Engineer: A tryptophan on one of the target's strands sits just before a tyrosine-bearing loop, and a 76-residue minibinder lies against both. The target is a HIRAN domain-containing protein from Enterobacterales.

Target: MEYFIDVAGIAHKKQDGTPRSEIVADRLSDDLSGIEVSFRRHGGNKHDRNAVGIYISKSGRSGFDDEMIGFVDRDLAKEISPMLKNGGNILQQKITRVWFPEYSSVARPCVNIRIQTDWTKSDVNRTLKDIAEQRKQDRINRNNEKVIEQKTLYTPLSSTIISFLTKLFKRE

Starting binder: VFVDDPAALSIAELEAYIRYLTPRHDELEDALYGDDYDDEDPDYDRGYREYRRVKSNLMRAYREYEEQRRRQRRQQ

Folding the sequences together gives this model.
Amino acid sequence: MEYFIDVAGIAHKKQDGTPRSEIVADRLSDDLSGIEVSFRRHGGNKHDRNAVGIYISKSGRSGFDDEMIGFVDRDLAKEISPMLKNGGNILQQKITRVWFPEYSSVARPCVNIRIQTDWTKSDVNRTLKDIAEQRKQDRINRNNEKVIEQKTLYTPLSSTIISFLTKLFKRE
Amino acid sequence: VFVDDPAALSIAELEAYIRYLTPRHDELEDALYGDDYDDEDPDYDRGYREYRRVKSNLMRAYREYEEQRRRQRRQQ
């Protein structure tokens, strides 16, 4: 499949690092030759964590190691993140547009990326169905755990425990 | 509040509009693109819908402001 990504979160200020907008300005304001784009899931092993970070790098002596510039938009991340988790691959990635304000002092830069994946629409739809079914099953399991927890909480408070507590308070 | 037609605004009005929208846009980018994502949270969905609307309006304002400033520069 082909996706057109508008990089989200460029305005976010890193707590401990170079702001993403400065990375974009430093690395993407000139010739884009040799700039590589990569994608990393930030969600660990949870199926409900779809964050996909966007990184740029350049090989060679004048290069740099992976620097994060933002995220895949949430709606696209719902398809791309599960693909990456379930064996899909990004075959091609290209920065198609980098925009910097010419006159505004407050405008943020924009970056657009086109990607091509090895998954079809059918692959995506099947995986999204599986995720939806898993969430339904998880809700059922959570409800069953609440029922079991309620039964456990009330069942151990049997006549033996009540008799013990009654004896304690009576002797006062 | 959003302006339906940013092309109807002056350069000064566009600058004020951009300054008005930018703090909310930046707040939403900080909130939505942190590590605490929960796709079952209705507050996240509401924030995301607001973000898309704010960002769309801000991008339209950017485009119009830069075009009007470019036009102004050429006339000098």
């Amino acid at each position: 499949m082909e996706y057109f990504i508008d990089v989200a979160g460029i305005a976010h200020k890193k707590q401990d690092g170079t702001p993403r907008s400065e990375i974009v300005a430093d690395r993407l304001s000139d010739d884009l030759s040799g700039i590589e784009v990569s994608f990393r899931r930030h969600g660990g092993n949870k199926h409900d964590r779809n964050a996909v970070g966007i990184y740029i790098s350049k090989s060679g002596r004048s290069g740099f190691d992976d620097e994060m510039i933002g995220f895949v938009d949430r709606d696209l991340a719902k398809e791309i993140s599960p693909m990456l988790k379930n064996g899909g691959n990004i075959l091609q990635q290209k920065i198609t547009r980098v925009w910097f304000p010419e006159y505004s002092s407050v405008a943020r830069p924009c970056v657009n990326i086109r990607i091509q994946t090895d998954w079809t629409k059918s692959d995506v739809n099947r995986t999204l169905k599986d995720i939806a079914e898993q969430r339904k099953q998880d809700r059922i399991n959570r409800n069953n755990e609440k029922v079991i927890e309620q039964k456990t909480l009330y069942t151990p408070l049997s006549s033996t425990i009540i008799s013990f507590l009654t004896k304690l308070f009576k002797r006062e | 509040v959003f302006v339906d037609d940013p092309a109807a605004l002056s350069i000064a009005e566009l600058e004020a509009y951009i300054r008005y929208l930018t703090p909310r846009h930046d707040e939403l980018e900080d909130a939505l693109y942190g590590d605490d994502y929960d796709d079952e949270d209705p507050d996240y969905d509401r924030g995301y819908r607001e973000y898309r609307r704010v960002k769309s309006n801000l991008m339209r304002a950017y485009r119009e402001y830069e075009e009007q400033r470019r036009r102004q520069r050429r006339q000098q």

Analyst: That is the target's Trp99. Every structure and outcome here is computed, not measured. Replaced residues are the binder's, and their partners are the target's.

Engineer: What do aspartate in place of Glu29, lysine in place of Arg52 and tyrosine in place of Arg63 do to affinity?

Analyst: They raise predicted affinity, giving our working design. On the first helix, the shorter Asp29 adds Ile10 to its backbone hydrogen bonds with Gly9 and Ala11. On the second, Lys52 shifts the salt bridge from Asp75 to Asp73, while Tyr63 has no lasting partner. No single replacement can take the credit.

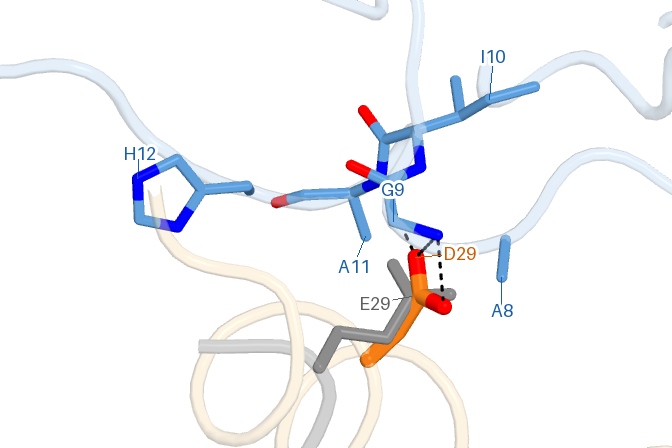
Aspartate in place of Glu29 near Gly9, Ile10 and Ala11, with the old side chain gray, the new orange and target residues blue. Throughout, dashed lines are the polar contacts of just the one model drawn; some don't hold up in repeat predictions, and the text doesn't count them.

Engineer: Is binding preserved with isoleucine in place of Arg70?

Analyst: Essentially, in the prediction. Neither side chain holds a target contact, so the working design stays.

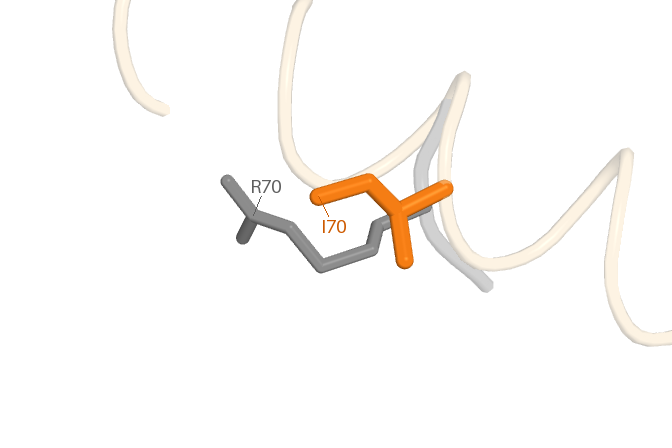
Isoleucine in place of Arg70, with no target residue close enough to draw.

Engineer: How do glutamine in place of Tyr33, phenylalanine in place of both Tyr37 and Arg46, and histidine in place of Tyr65 alter the interaction?

Analyst: The modelled interaction is greatly diminished. In the connecting loop, Gln33 loses tyrosine's hydrogen bonds to Arg20, Asp73 and Arg74, and Phe37 leaves Ala51 and Phe71 for Ile161. Positions 46 and 65 keep their partners, so the loop may be why the binder shifts.

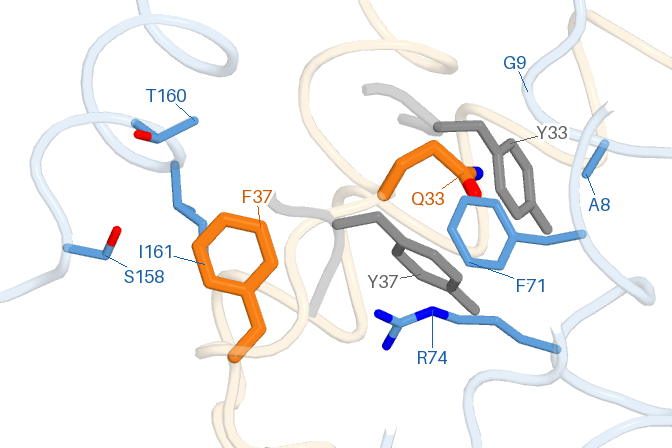
Glutamine in place of Tyr33 and phenylalanine in place of Tyr37, with Gly9, Phe71 and Ile161.

Engineer: Does glutamate in place of Lys55 reduce affinity?

Analyst: Yes, predicted affinity falls sharply. This second-helix lysine pairs with Asp6 and hydrogen-bonds to Val7's backbone. Glutamate does neither, and the binder moves, probably repelled by the aspartate.

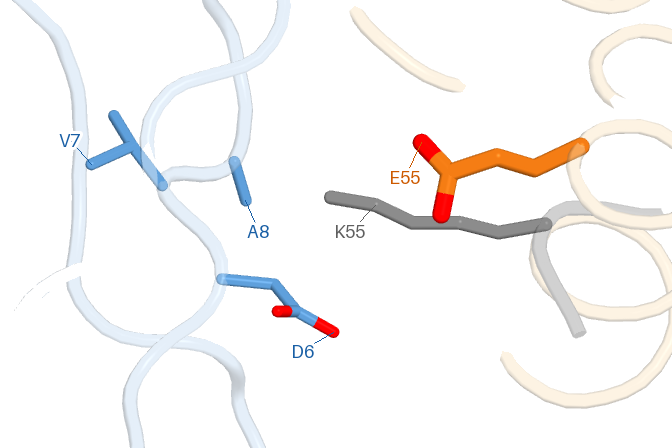
Glutamate in place of Lys55, near Asp6 and Val7.

Engineer: Would I regret ordering leucine in place of Tyr62?

Analyst: No, predicted binding improves, and it joins the working design. Leucine keeps Trp99 and trades Cys110 for Ala107. The binder resettles, bringing its Met59 onto Trp99 and its Thr22 onto Val106. The smaller hydrophobic side chain may let the second helix seat better.

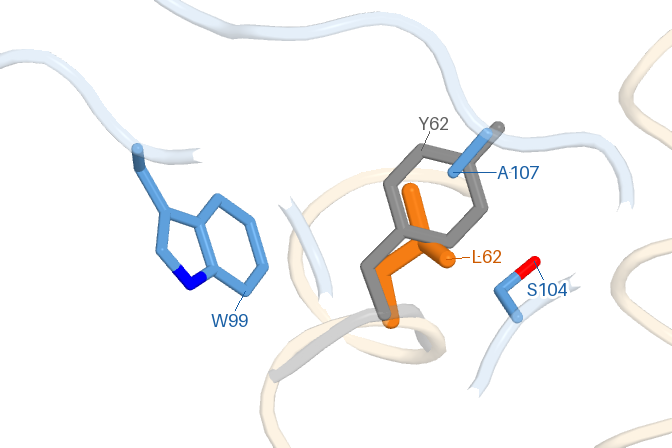
Leucine in place of Tyr62 near Trp99 and Ala107, with the old binder overlaid on the new pose.

Engineer: Is a mutant with glutamate in place of Asp29, arginine in place of Tyr37, and tyrosine in place of both Leu62 and Glu66 an upgrade?

Analyst: No, a large predicted downgrade. Glu66, on the second helix, hydrogen-bonds to the backbone of Glu102, Tyr103 and Ser104; tyrosine keeps only the Glu102 bond. Positions 29 and 62 also revert, and Arg37's new salt bridge to Asp48 doesn't compensate.

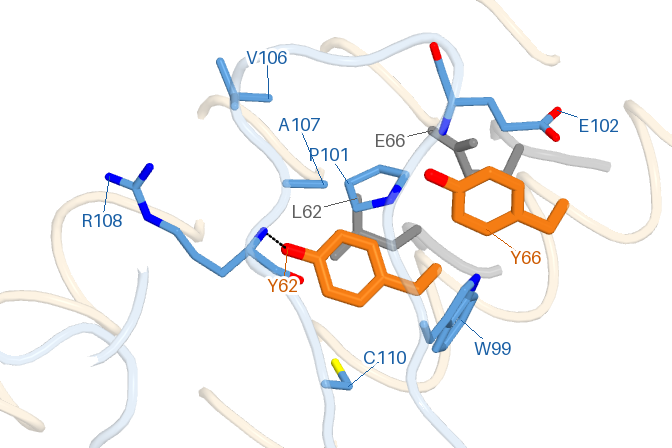
Tyrosine in place of Glu66 and Leu62, near Trp99, Pro101 and Glu102.

Engineer: What happens with tryptophan in place of Asp30 and methionine in place of both Leu62 and Glu66?

Analyst: Predicted affinity drops steeply. Trp30 still touches His12, but Met62 loses Ala107 and Met66 retains only Trp99. Methionine cannot mimic a carboxylate accepting backbone hydrogen bonds, which likely matters.

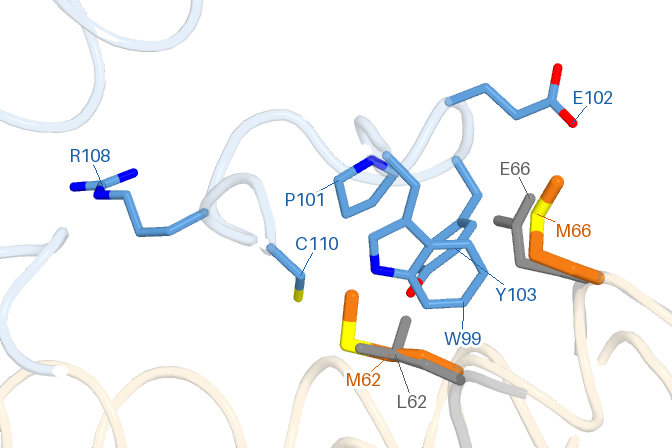
Methionine in place of Glu66 and Leu62 near Trp99 and Tyr103, with the old binder overlaid on the new pose.

Engineer: Does binding survive glutamine in place of Glu40, phenylalanine in place of Met59 and leucine in place of Tyr65?

Analyst: It is reduced in the model. Gln40, in the loop, escapes Asp48's like charge but gives up a salt bridge to Arg135. Phe59 leaves Trp99, and Leu65 loses Tyr103 and Ser104. Any of these could contribute.

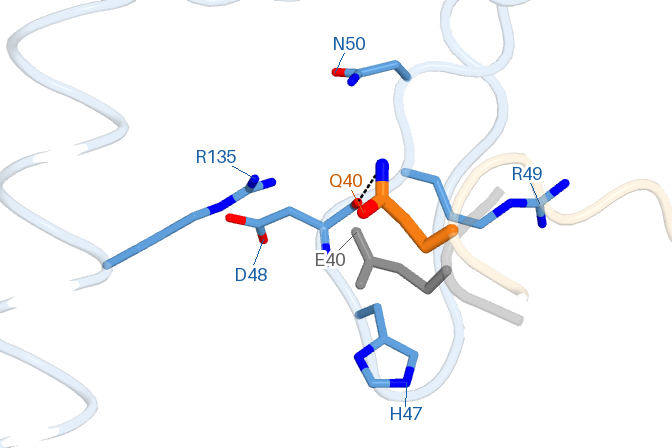
Glutamine in place of Glu40, near Asp48, Arg49 and Arg135.

Engineer: How do glutamate in place of Asp26, alanine in place of Glu66 and aspartate in place of Arg69 change the interaction?

Analyst: The computed interaction is much weaker. Glu26 keeps the first helix's salt bridge to Arg108, but Ala66 reaches nothing and Asp69 only grazes Tyr103. Releasing that target loop is the likely cost.

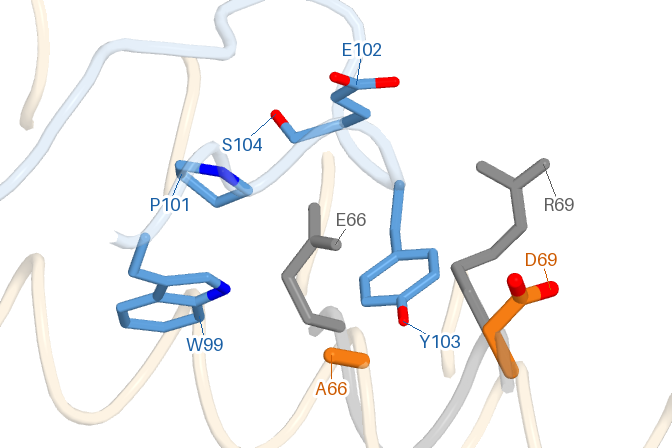
Alanine in place of Glu66 and aspartate in place of Arg69, with Trp99, Glu102 and Tyr103.

Engineer: Do leucine in place of Glu40, glutamine in place of Leu62 and methionine in place of Arg73 lower affinity?

Analyst: Yes, predicted affinity decreases. Met73 still meets Tyr103, but Leu40 cannot pair with Arg135. Polar Gln62 loses Trp99, as does the binder's Met59, suggesting that the tryptophan prefers hydrophobic company here.

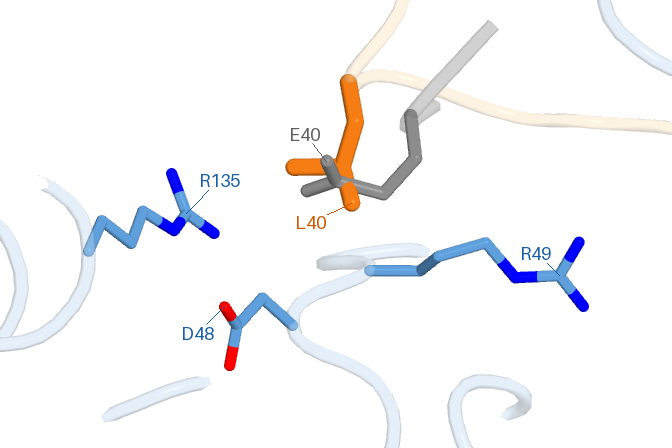
Leucine in place of Glu40, near Asp48, Arg49 and Arg135.

Engineer: Would I regret methionine in place of Ile18, glutamate in place of Asp29 and alanine in place of Glu40?

Analyst: Probably; modelled binding worsens. Position 18 remains marginal and Glu29 keeps aspartate's contacts. Ala40 forfeits Arg135, and the binder's Glu66 slips off Tyr103, but the cause is unclear.

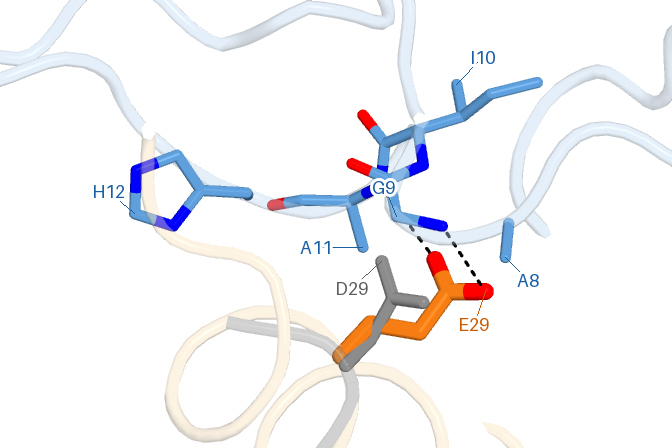
Glutamate in place of Asp29, near Gly9, Ile10 and Ala11.

Engineer: Are serine in place of Asp29, valine in place of Asp39, phenylalanine in place of Tyr48 and arginine in place of Met59 an upgrade?

Analyst: More of a predicted sidegrade, so the working design stands. Ser29 drops the backbone hydrogen bonds, and Phe48 loses those to Asp73 and Asp75. Arg59 gains a salt bridge to Asp6 and Val39 nestles against Arg49, Asn50 and Lys78, perhaps offsetting the losses.

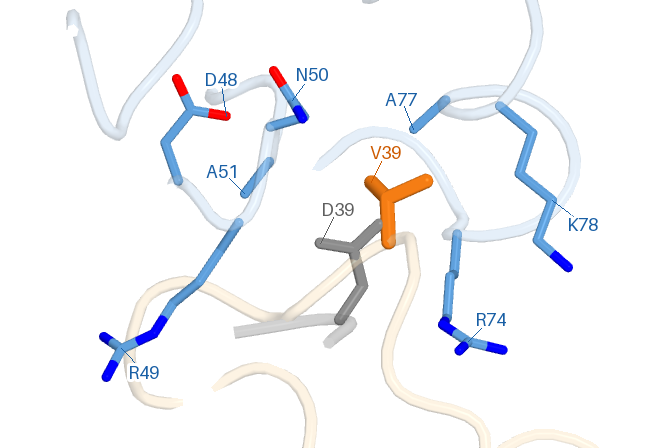
Valine in place of Asp39, near Arg49, Asn50 and Lys78.

Engineer: What about proline in place of both Arg19 and Glu66, arginine in place of Tyr33 and methionine in place of Leu62?

Analyst: Predicted affinity collapses, and the model finds no reliable placement for the binder. Prolines may disrupt both helices, but there are no contacts to interpret.

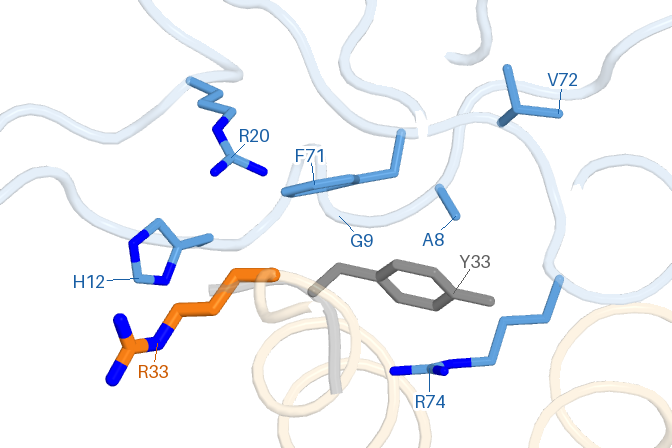
Arginine in place of Tyr33, with Gly9, Arg20 and Phe71.

Engineer: Is binding preserved with phenylalanine in place of Tyr37, glutamate in place of Asp39, tryptophan in place of Tyr63 and asparagine in place of Glu66?

Analyst: No, it is heavily reduced in the prediction. Phe37 loses Phe71, Glu39 loses Asn50, and Trp63 stays peripheral. Asn66, shorter and neutral, keeps the Glu102 hydrogen bond but misses Trp99, Tyr103 and Ser104.

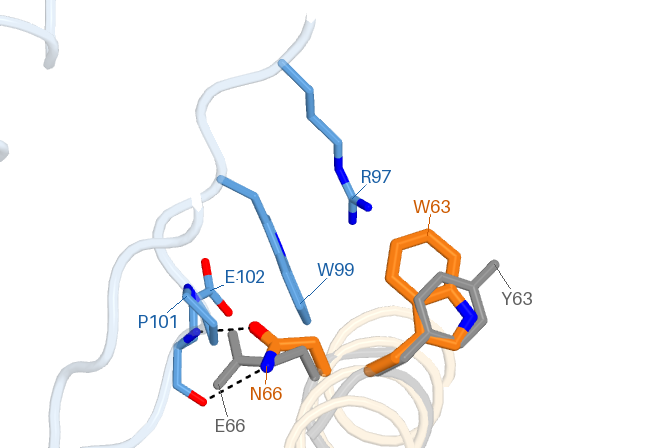
Asparagine in place of Glu66 and tryptophan in place of Tyr63 near Trp99 and Glu102, with the old binder overlaid on the new pose.

Engineer: How do valine in place of Thr22, arginine in place of Tyr37, histidine in place of Tyr48 and threonine in place of Glu66 affect the interaction?

Analyst: The modelled interaction weakens greatly. Val22 keeps Val106 and Arg37 pairs with Asp48, but His48 retains only Arg74. Thr66, probably too short, makes none of glutamate's hydrogen bonds.

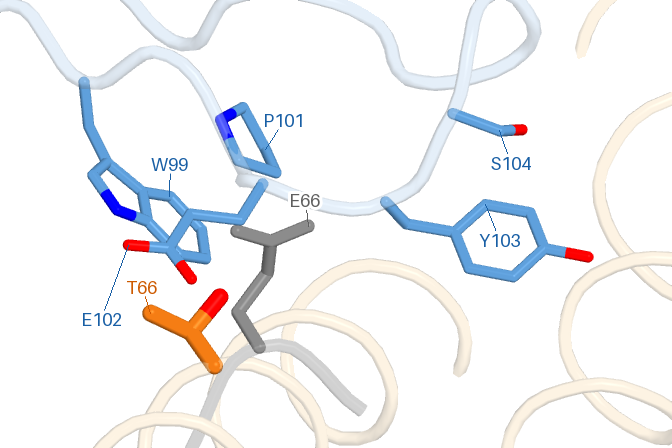
Threonine in place of Glu66, with Trp99, Glu102 and Tyr103.

Engineer: Do serine in place of Asp30, asparagine in place of Tyr37, histidine in place of Gly47 and isoleucine in place of Arg70 reduce affinity?

Analyst: No, predicted affinity increases, and all four carry forward. Ser30 keeps the His12 hydrogen bond, while Asn37 gives up Ala51 and Phe71, and His47 and Ile70 contribute little contact. The binder's Gly34 and Asp36 gain hydrogen bonds to Arg20 and His42, so a rearranged loop may explain it.

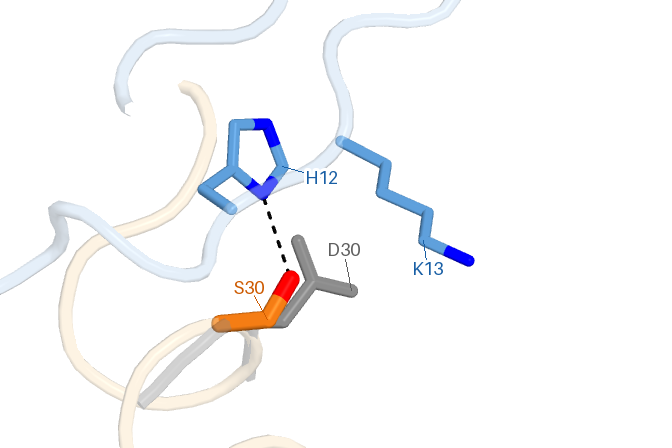
Serine in place of Asp30, beside His12 and Lys13.

Engineer: Which design comes out best?

Analyst: That mutant, which is predicted to bind much better than the start: VFVDDPAALSIAELEAYIRYLTPRHDELDSALYGDDNDDEDPDYDRHYREYKRVKSNLMRALYEYEEQRIRQRRQQ

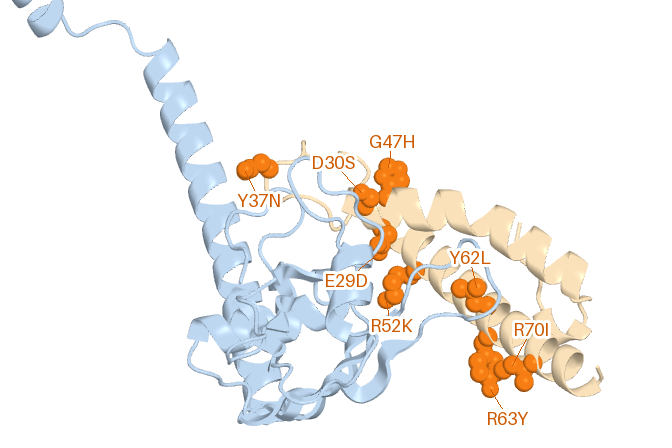
The final complex, with the target pale blue, the binder pale orange and changed side chains as orange spheres.

Engineer: So what does this target want?

Analyst: The predictions favor lysine at binder position 55 facing Asp6, and leucine over tyrosine at 62 against Trp99; those are the clearest single-replacement results. They favor glutamate at 66 gripping the Glu102 to Ser104 backbone, since every mutant replacing it fares far worse, though always alongside other changes.

Less firmly, they favor tyrosine at 33 against Phe71 and Asp73, an acid at 40 near Arg135, and a hydrogen-bonding side chain at 30 for His12. Asp29 and Tyr48 make good contacts, but their loss appears compensable, and position 70 is tolerant. They argue against an acid at 55 and, more tentatively, glutamine at 62 and prolines within the helices.